The binder covers two neighbouring kinds of surface on enamine deaminase RidA from Sphingomonadales: a loop rich in glycine and proline, and helices that mix small nonpolar residues with acidic and basic ones. The target chain used here, possibly one domain of the protein, is:

Target: MRSILCPDATPPHGHYAHAVVHGGVVYLSGILGNGAGVEGAPPPPVDAQAAYCLDQIAHILAASGSALDHVLKLSVHVADLADWPRIDALCRDRFGAHRPARIVVPCGGGLRLGSRIEMDAIAACIAPPMLLEK

The binder is a 94-residue minibinder that touches this surface with two helices.

Starting binder: GRFEAIARRIEAQYEKDLRKKERFHEEHVELVREWYEEKRRKGGGGGALERQHRRTLEAIEAKHERAKALARKMFEAKMAALARQAEEERRRRS

The two are predicted to dock like this:
Amino acid sequence: MRSILCPDATPPHGHYAHAVVHGGVVYLSGILGNGAGVEGAPPPPVDAQAAYCLDQIAHILAASGSALDHVLKLSVHVADLADWPRIDALCRDRFGAHRPARIVVPCGGGLRLGSRIEMDAIAACIAPPMLLEK
Amino acid sequence: GRFEAIARRIEAQYEKDLRKKERFHEEHVELVREWYEEKRRKGGGGGALERQHRRTLEAIEAKHERAKALARKMFEAKMAALARQAEEERRRRS
């Protein structure tokens, strides 16, 4: 079992890694959409937050020996289901022909740090993680 | 060939992603501008408020530049991996 800390991704704000790799499977920690914004300012629109989440996921997967087209399960937590058409359109664009299993969960109590979206993923490894320098 | 078609798809996706990043950035900057306009109207403005606005825009710009740099890094890695696969296939067929 391996913990992944990706230097170029937004650092974790707690006791967790970006991902854990075990048995050829990558388990990502949740990515909060507020990471697309700056403290003390209005957050970016929800589709920008979703794009940020998918960008971070793609980056962490690459560091873990995987990619978006190897995502097995995508979990999407939303503050407001009315935002889903915009989020879904972005997912379609980024995943292309690949169709991961997916759940969408409305969060009635809100998401951490004012985020309108949080995503995580479980993916299959296709190459060794980039934990060690070559 | 097959690898050229894959390369074109990777390039097209990268260009599309960059165009979306620019649009999202422009939209975010405008939301922040509107937010500070409202604060000026309600609070009358001032040097501290203007310094906060400038720092916020600088931070947003820095995040935008980092996001573009990451996208380029990911694109270059994908193209390098594809080139290695094409070379391996050529060797096996020789």
């Amino acid at each position: 079992m391996r913990s992944i800390l990706c230097p170029d991704a937004t650092p974790p704000h707690g006791h967790y890694a970006h991902a854990v790799v075990h048995g050829g499977v990558v388990y990502l920690s949740g990515i909060l959409g507020n990471g697309a914004g700056v403290e003390g300012a209005p957050p970016p629109p929800v589709d920008a937050q979703a794009a940020y989440c998918l960008d971070q996921i793609a980056h962490i997967l690459a560091a873990s020996g995987s990619a978006l087209d190897h995502v097995l399960k995508l979990s999407v937590h939303v503050a407001d289901l009315a935002d889903w058409p915009r989020i879904d359109a972005l997912c379609r664009d980024r995943f292309g022909a690949h169709r991961p299993a997916r759940i969408v969960v409305p969060c009635g109590g809100g998401l951490r740090l004012g985020s309108r979206i949080e995503m995580d993923a479980i993916a299959a490894c296709i190459a060794p993680p980039m934990l060690l320098e070559k | 060939g097959r690898f050229e078609a894959i390369a074109r798809r990777i390039e097209a996706q990268y260009e599309k992603d960059l165009r979306k990043k620019e649009r999202f950035h422009e939209e975010h900057v405008e939301l922040v501008r509107e937010w500070y306009e409202e604060k000026r109207r309600k609070g009358g403005g001032g040097g501290a408020l203007e310094r906060q606005h400038r720092r916020t825009l600088e931070a947003i710009e820095a995040k935008h530049e980092r996001a573009k740099a990451l996208a380029r890094k990911m694109f270059e890695a994908k193209m390098a991996a594809l080139a290695r696969q094409a070379e391996e296939e050529r060797r096996r067929r020789s």

Helix 1 of the starting binder runs along the acidic patch and the prolines. Its Lys16 and Lys20 form salt bridges with target Asp93, Asp17 pairs with target Arg94, and Lys21 pairs with target Asp55. Phe24 sits against target Asp47, Ala48 and Ala51, while His28, Leu31 and Trp35 meet the proline loop. On helix 2, Ala59 and Ile60 touch target Val38, Lys63 hydrogen-bonds to the backbone of target Gly35 and Gly37, Leu70 and Met74 rest on target His59, and Lys73 pairs with target Asp8.

Every structure and every verdict on binding below comes from calculation, not from an experiment, so whether any of these designs really binds is unknown. "The parent" means the best design so far, and it changes only where I say so.

### Design 1: Lys21→Glu + Leu31→Tyr

With both substitutions on helix 1, the design is predicted to bind much worse than the parent. In the parent, Lys21 pairs with target Asp55 and Leu31 rests on target Pro45. The model finds no placement of the new design it can trust, so the new contacts can't be read. Glu21 would put a negative charge where a positive one faced an aspartate, which probably hurts, but Tyr31 can't be cleared. The parent stays.

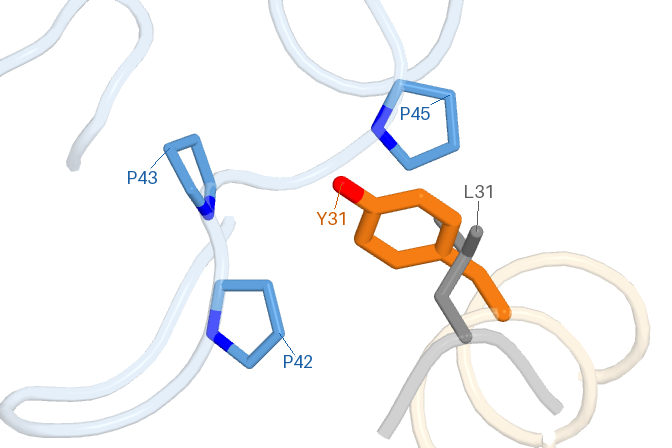
Close-up of Leu31→Tyr with target Pro42, Pro43 and Pro45: old side chain gray, new one orange, target residues blue. Only one of the repeated predictions is pictured each time, with dashes for its possible hydrogen bonds; the text goes by what most predictions agree on, which may be fewer bonds.

### Design 2: Arg23→Leu + Leu31→Val

The modelled interface deteriorates severely, and the parent is kept. Arg23, on helix 1, only grazes target Asp47, and Leu31 again starts out against target Pro45. As before, the prediction gives no reliable pose. Losing a positive charge near an aspartate may contribute, though two light contacts hardly account for so large a drop, and the pair can't be separated.

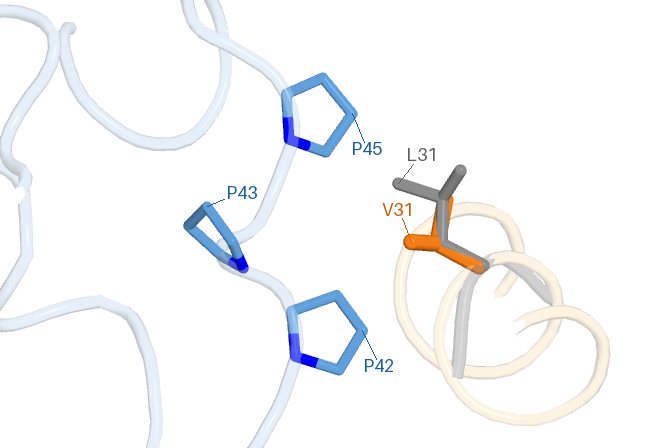
Close-up of Leu31→Val, laid onto the earlier design's pose, with target Pro42, Pro43 and Pro45.

### Design 3: Phe24→Ile + Val32→Glu

This pair on helix 1 is predicted to bind far worse, so the parent carries on. Phe24 touches target Asp47, Ala48 and Ala51; Ile24 keeps the first two and loses Ala51. Residue 32 grazes target Ala41 and Pro42 before and after. Elsewhere, binder Glu27 gains a salt bridge with target Arg86, but His28 loses its hydrogen bond to the backbone of target Pro42 and Ile60 leaves target Val38. The smaller side chain at 24 and the new charge at 32 are both plausible culprits.

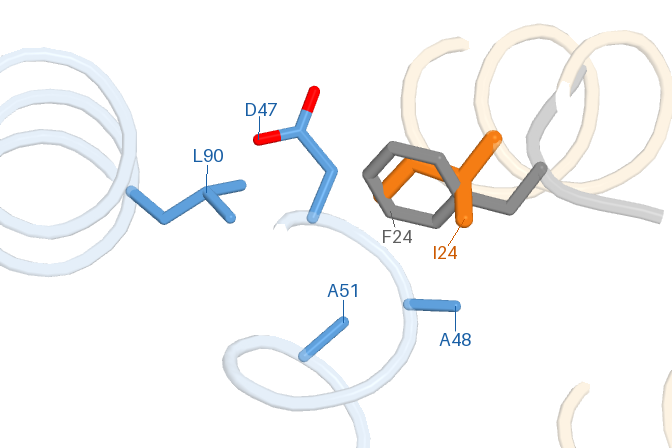
Close-up of Phe24→Ile with target Asp47, Ala48, Ala51 and Leu90.

### Design 4: Phe24→Arg + Lys63→Arg

With one substitution on each helix, the design is predicted to bind much worse than the parent, which remains in place. The binder now sits differently on the target. Arg24 leaves target Asp47, Ala48 and Ala51 for Pro7 and Met130. Arg63 gives up the backbone of target Gly35 and Gly37, pairs with target Asp8 and lies against His59, Ala62, Ala63 and Met130. Swapping an aromatic ring for a charged chain at 24 probably disfavors the old placement, but Arg63 changed too.

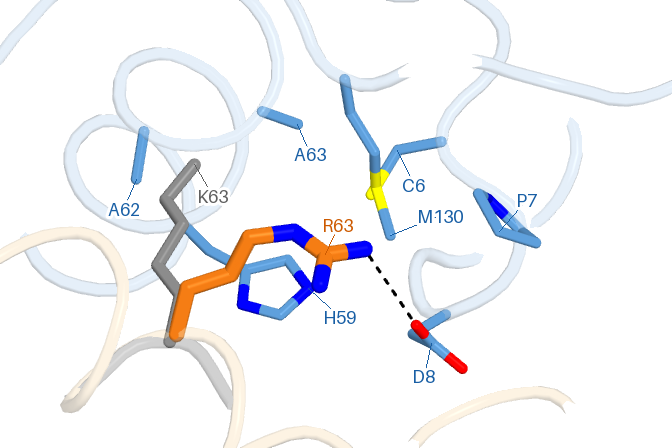
Close-up of Lys63→Arg, with the old binder laid onto the new pose, and target Cys6, Pro7, Asp8, His59, Ala62, Ala63 and Met130.

### Design 5: Thr56→Trp

This single substitution near the start of helix 2 is predicted to bind better, and the design becomes the new parent. Thr56 merely brushes target Ala41. Trp56 lies against target Gly40, Ala41 and Pro42, and binder Val32 picks up contact with Pro42 as well. A likely reason is that a large aromatic side chain covers much more of this small-residue loop than threonine can. Nothing else was changed, so the gain belongs to Trp56.

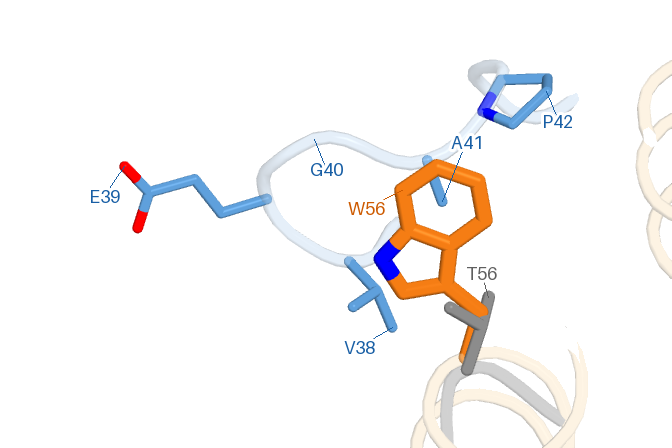
Close-up of Thr56→Trp with target Val38, Glu39, Gly40, Ala41 and Pro42.

### Design 6: Leu70→Ile

Predicted binding is essentially unchanged, and the parent, now carrying Trp56, stays. Leu70, on helix 2, rests on target His59. Ile70 keeps that contact and adds target Asp8. The two side chains are similar in size and equally nonpolar, which probably explains why the swap matters so little.

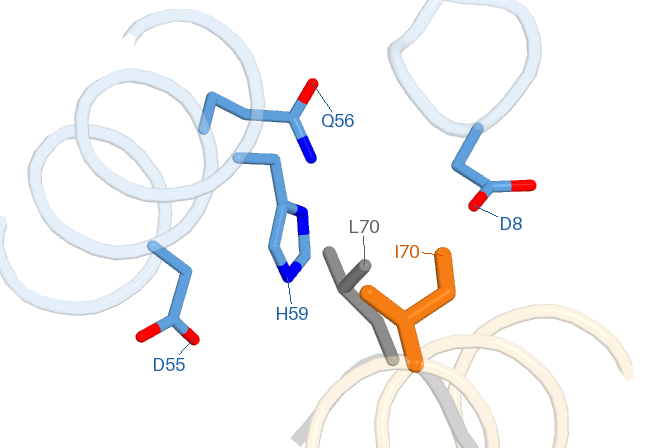
Close-up of Leu70→Ile with target Asp8, Asp55, Gln56 and His59.

### Design 7: Ile60→Phe + Lys73→Arg

Both substitutions are on helix 2, and the modelled interface is much worse than the parent's, which is retained. Ile60 touches target Val38, and Lys73 pairs with target Asp8. The new design has no dependable pose, so neither contact can be followed. Arginine keeps the positive charge at 73, so the added bulk of Phe60 is the likelier problem, but that is only a guess while the two remain together.

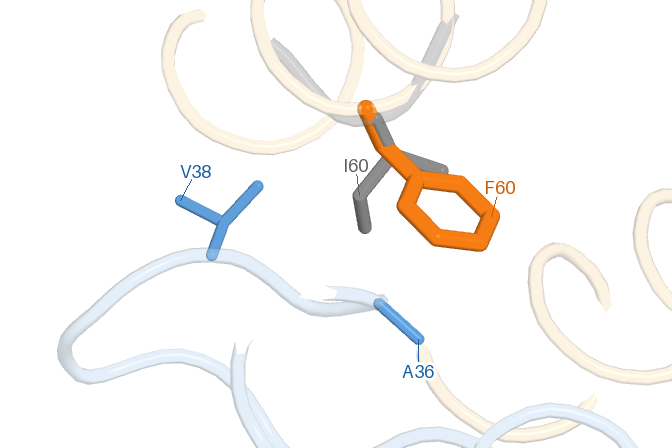
Close-up of Ile60→Phe, laid onto the earlier design's pose, with target Ala36 and Val38.

### Design 8: Lys21→His

On its own, this helix 1 substitution leaves predicted binding about where it was, and the parent doesn't change. The salt bridge from Lys21 to target Asp55 becomes a hydrogen bond from His21 to the same residue. Binder Leu70 also reaches Asp55, while Lys63 loses its contacts with target Gly37 and Met74 loses Ala62. Keeping a polar partner for Asp55 may be enough here.

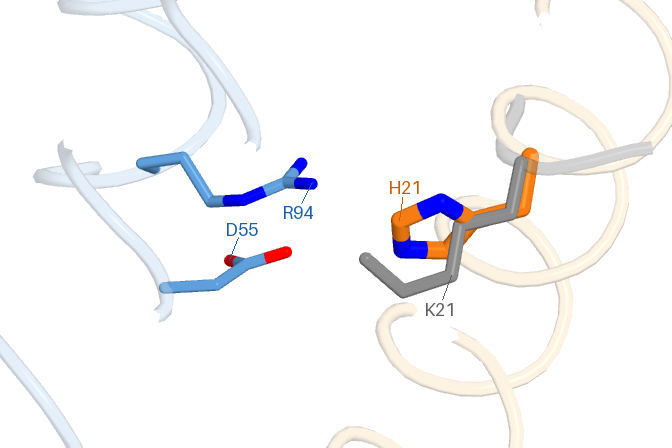
Close-up of Lys21→His with target Asp55 and Arg94.

### Design 9: Lys63→Glu

This one substitution on helix 2 is predicted to make binding far worse, so the parent holds. Lys63 hydrogen-bonds to the backbone of target Gly35 and Gly37. Glu63 has neither bond and only rests against target Ala36, and binder Ile60 loses target Val38 too. The reversed charge and the lost hydrogen bonds are the likely reason, and here no second substitution confuses the picture.

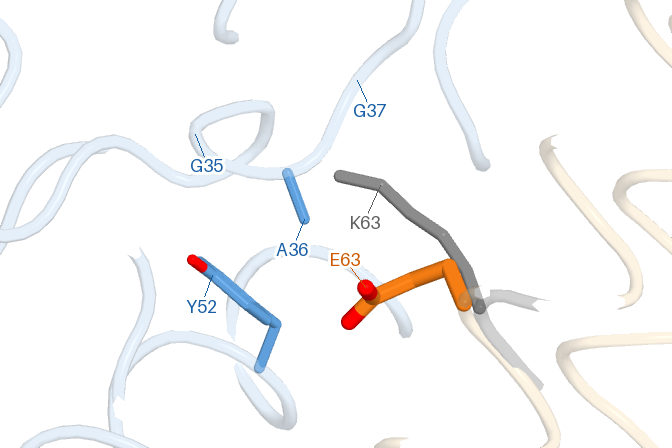
Close-up of Lys63→Glu with target Gly35, Ala36, Gly37 and Tyr52.

### Design 10: Lys20→Tyr + Phe24→Leu

The computed binding barely moves, and the parent stays. On helix 1, Lys20 touches target Leu90 and pairs with Asp93; Tyr20 keeps Leu90 but loses the salt bridge. Leu24 still covers target Asp47 and Ala48, without Ala51. Binder His28 gains target Pro45. Nonpolar contact survives at both positions, which may be why the pair is tolerated, though one change could be masking the other.

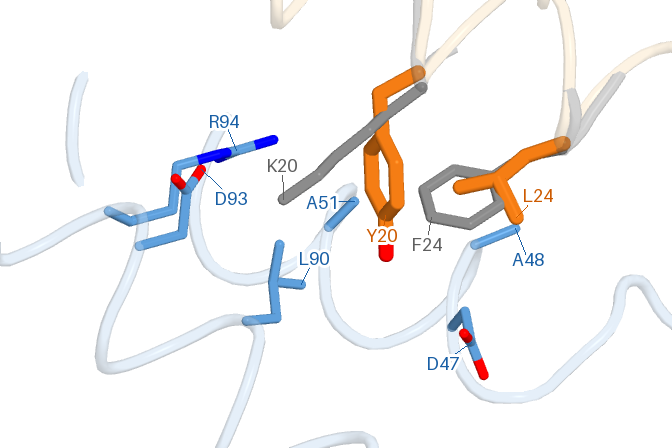
Close-up of Phe24→Leu and Lys20→Tyr with target Asp47, Ala48, Ala51, Leu90, Asp93 and Arg94.

### Design 11: Lys20→Asn + His28→Trp

The modelled interface improves, and this design becomes the parent. On helix 1, Asn20 trades the salt bridge with target Asp93 for a hydrogen bond. His28 touches only target Pro44 and hydrogen-bonds to the backbone of Pro42; Trp28 keeps that bond and spreads over target Gly37, Val38, Pro43, Pro44 and Pro45. Binder Arg23 also gains a salt bridge with Asp47, while Lys16 loses its own with Asp93. The broad aromatic contact with the prolines is the likelier source of the gain, but the two substitutions were not tested apart.

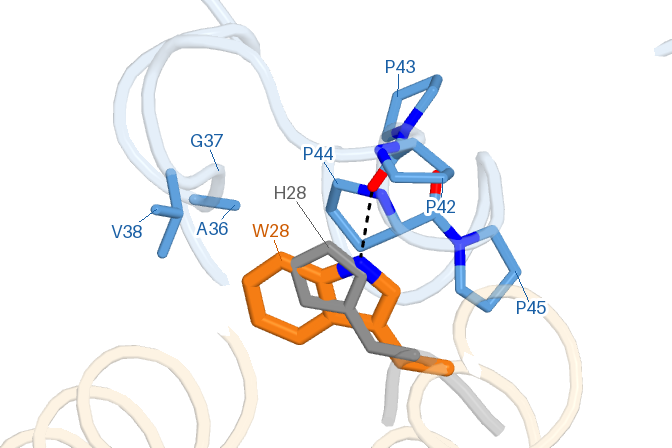
Close-up of His28→Trp with target Ala36, Gly37, Val38, Pro42, Pro43, Pro44 and Pro45.

### Design 12: Arg92→Tyr

Predicted binding is much the same as the parent's, so the parent, with Trp56, Asn20 and Trp28, continues. Arg92 lies near the end of helix 2 and has no steady contact with the target. Tyr92 just grazes target Leu131. A residue at the margin has little to lose or gain, and that fits the flat result.

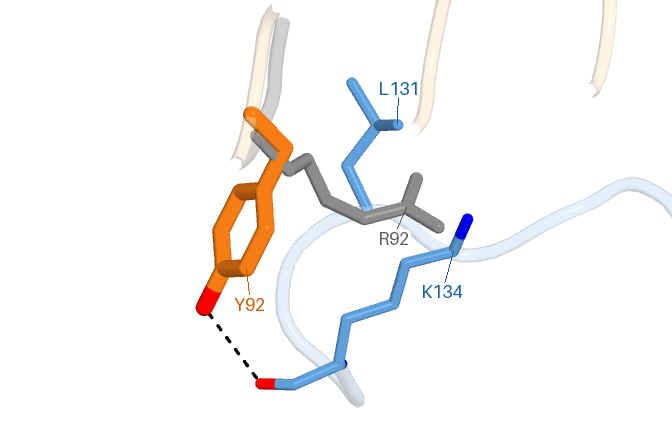
Close-up of Arg92→Tyr with target Leu131 and Lys134.

### Design 13: Phe24→His + Ala59→Met

No real change is predicted for this pair, and the parent is kept. His24 hydrogen-bonds to target Asp47 and still touches Asp47 and Ala48, but loses Ala51 and Leu90. Met59, on helix 2, stays against target Val38 as Ala59 did, and binder Lys63 gains contacts with Ala36, Gly37 and Val38. The new polar contact may offset the lost nonpolar ones, though the pairing hides each substitution's own effect.

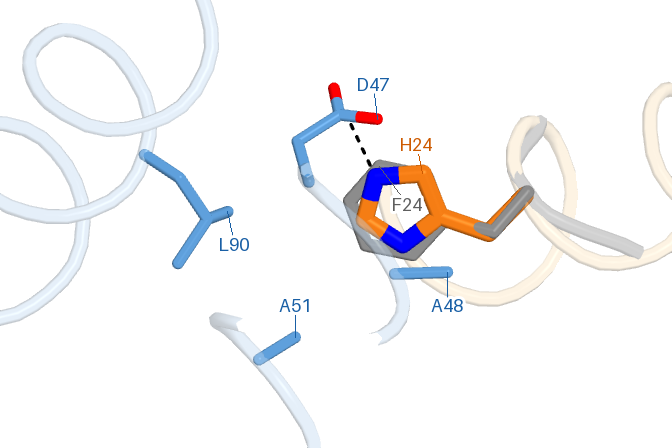
Close-up of Phe24→His with target Asp47, Ala48, Ala51 and Leu90.

### Design 14: Leu31→Ser

Tested alone, this helix 1 substitution has next to no effect on predicted binding, and the parent remains. Leu31 rests on target Pro45, whereas Ser31 only skims Pro43. A small polar side chain seems to be acceptable here, perhaps because larger neighbours such as Trp28 already cover Pro45.

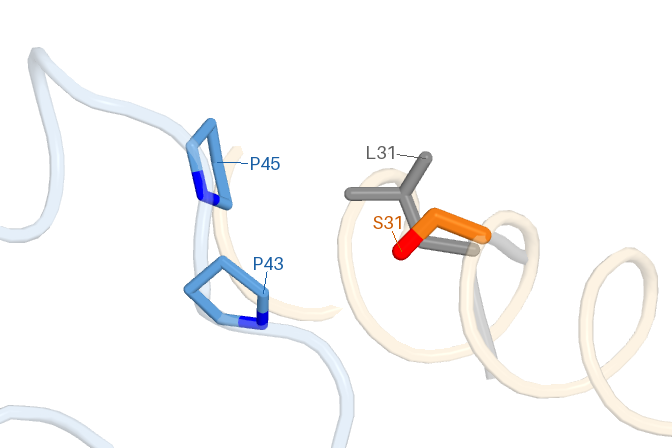
Close-up of Leu31→Ser with target Pro43 and Pro45.

### Design 15: Trp28→Arg + Leu31→Glu

The design is predicted to bind far worse than the parent, which stays in place. Arg28 keeps the hydrogen bond to the backbone of target Pro42 and the contact with Pro44, but loses Gly37, Val38, Pro43 and Pro45. Glu31 still touches Pro45. The binder shifts, and Asp17 and Asn20 lose their bonds to target Arg94 and Asp93. Losing the aromatic surface at 28 is a reasonable explanation, though Glu31 may share the blame.

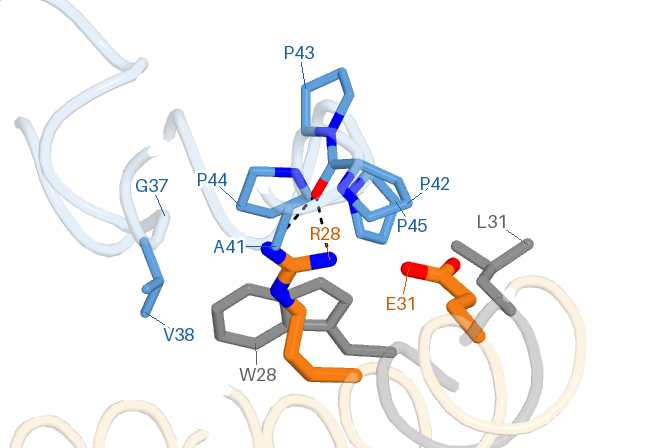
Close-up of Trp28→Arg and Leu31→Glu with target Gly37, Val38, Ala41, Pro42, Pro43, Pro44 and Pro45.

### Design 16: Gln13→Tyr + Trp56→Phe

Predicted binding stays level, and so does the parent. On helix 1, Gln13 hydrogen-bonds to the backbone of target Asp93; Tyr13 touches Gly96 instead. On helix 2, Phe56 keeps target Gly40 and Ala41 and exchanges Pro42 for Val38. Position 56 remains aromatic, which probably helps the pair hold its ground.

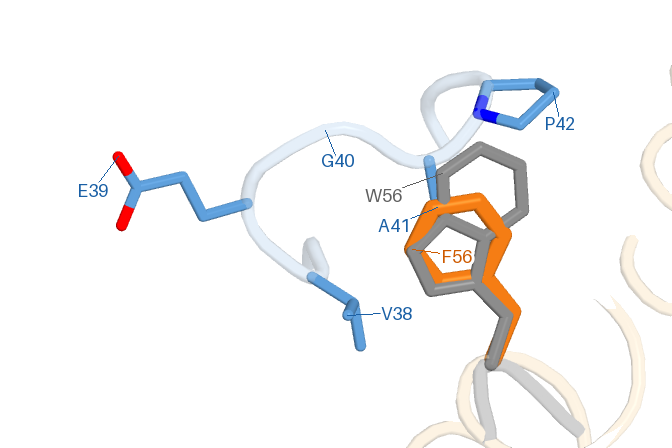
Close-up of Trp56→Phe with target Val38, Glu39, Gly40, Ala41 and Pro42.

### Design 17: Arg9→Lys + Lys21→His

The modelled interface neither gains nor loses appreciably, and the parent is unchanged. Residue 9, early in helix 1, has no steady target contact as arginine or as lysine. His21 replaces the salt bridge to target Asp55 with a hydrogen bond, just as it did in the earlier parent. Asp55 again seems content with a polar partner.

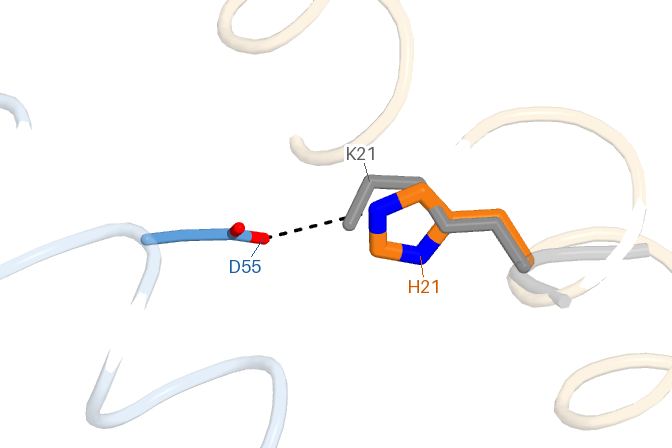
Close-up of Lys21→His with target Asp55.

### Design 18: Gln13→His

This helix 1 substitution makes no clear difference to predicted binding, so the parent stands. Gln13's hydrogen bond to the backbone of target Asp93 disappears, and His13 only brushes Asp93 and Gly96. Binder Glu27 loses Pro45, while Lys63 gains contact with Gly37. That one hydrogen bond at the edge seems to carry little weight.

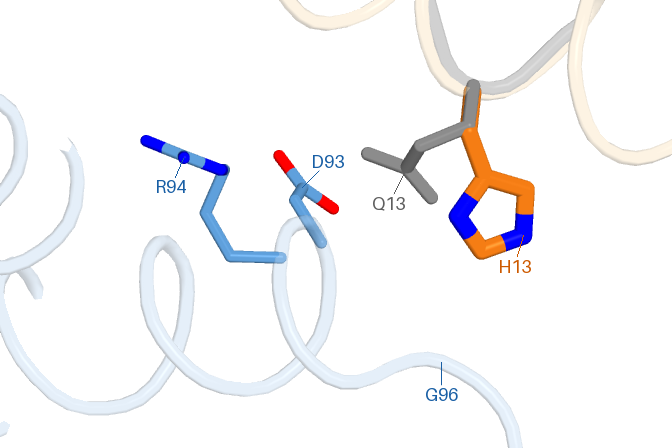
Close-up of Gln13→His with target Asp93, Arg94 and Gly96.

### Design 19: Lys21→Ser + Leu70→Lys

With one substitution on each helix, the design is predicted to bind worse, and the parent is not replaced. Ser21 loses target Asp55 altogether, and Lys70 loses both Asp55 and His59. Binder Lys73 also drops its salt bridge with Asp8, and Met74 leaves His59. Removing a charged partner and a nonpolar contact together plausibly weakens this side, but the shares can't be divided.

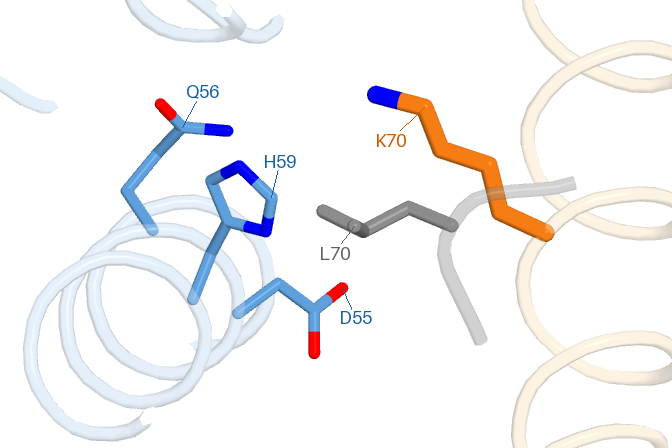
Close-up of Leu70→Lys with target Asp55, Gln56 and His59.

### What this target wants

The best design is therefore the starting binder with Thr56→Trp, Lys20→Asn and His28→Trp, and it is predicted to bind far better than the start.

Final binder: GRFEAIARRIEAQYEKDLRNKERFHEEWVELVREWYEEKRRKGGGGGALERQHRRWLEAIEAKHERAKALARKMFEAKMAALARQAEEERRRRS

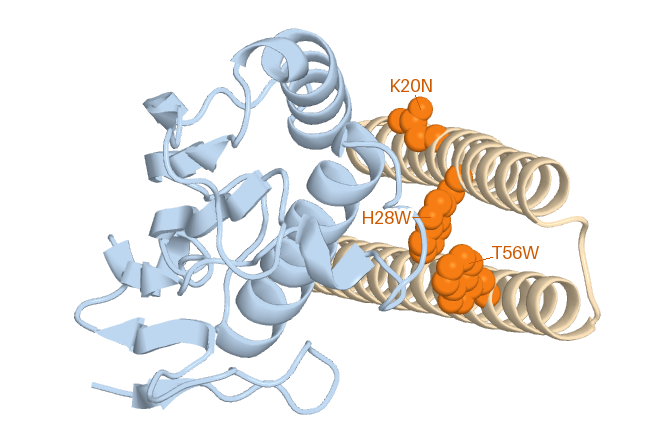
The whole final complex, target pale blue and binder pale orange, with the side chains that differ from the start as orange spheres.

The predictions favor broad aromatic side chains over the target's glycine and proline loop. Trp56 has the clearest support, since it was tested alone, and Phe56 holds up in a pair. Trp28 looks valuable as well, but it arrived with Asn20 and was removed alongside Leu31, so its own share is unproven.

Lys63 is the position to protect. It reaches the backbone of target Gly35 and Gly37, and glutamate there is strongly disfavored even alone. Arginine was tried only beside Phe24→Arg, so it remains an open question.

Facing target Asp55, position 21 wants a polar partner: lysine and histidine both serve, while glutamate and serine appear only in pairs that fared worse. Position 70 should probably stay nonpolar, as leucine or isoleucine. At position 24, leucine and histidine are tolerated in pairs, while isoleucine and arginine sit in pairs that failed badly, so size alone doesn't settle it.

Other places are more forgiving. Ser31 is accepted alone, so the failed pairs containing Tyr31, Val31 or Glu31 don't show that leucine is essential. Positions 13 and 92 also take substitutions with little predicted cost. What to avoid most is a negative charge at 63, and, with less certainty, negative charges at 21, 31 and 32 or the loss of aromatic cover on the prolines.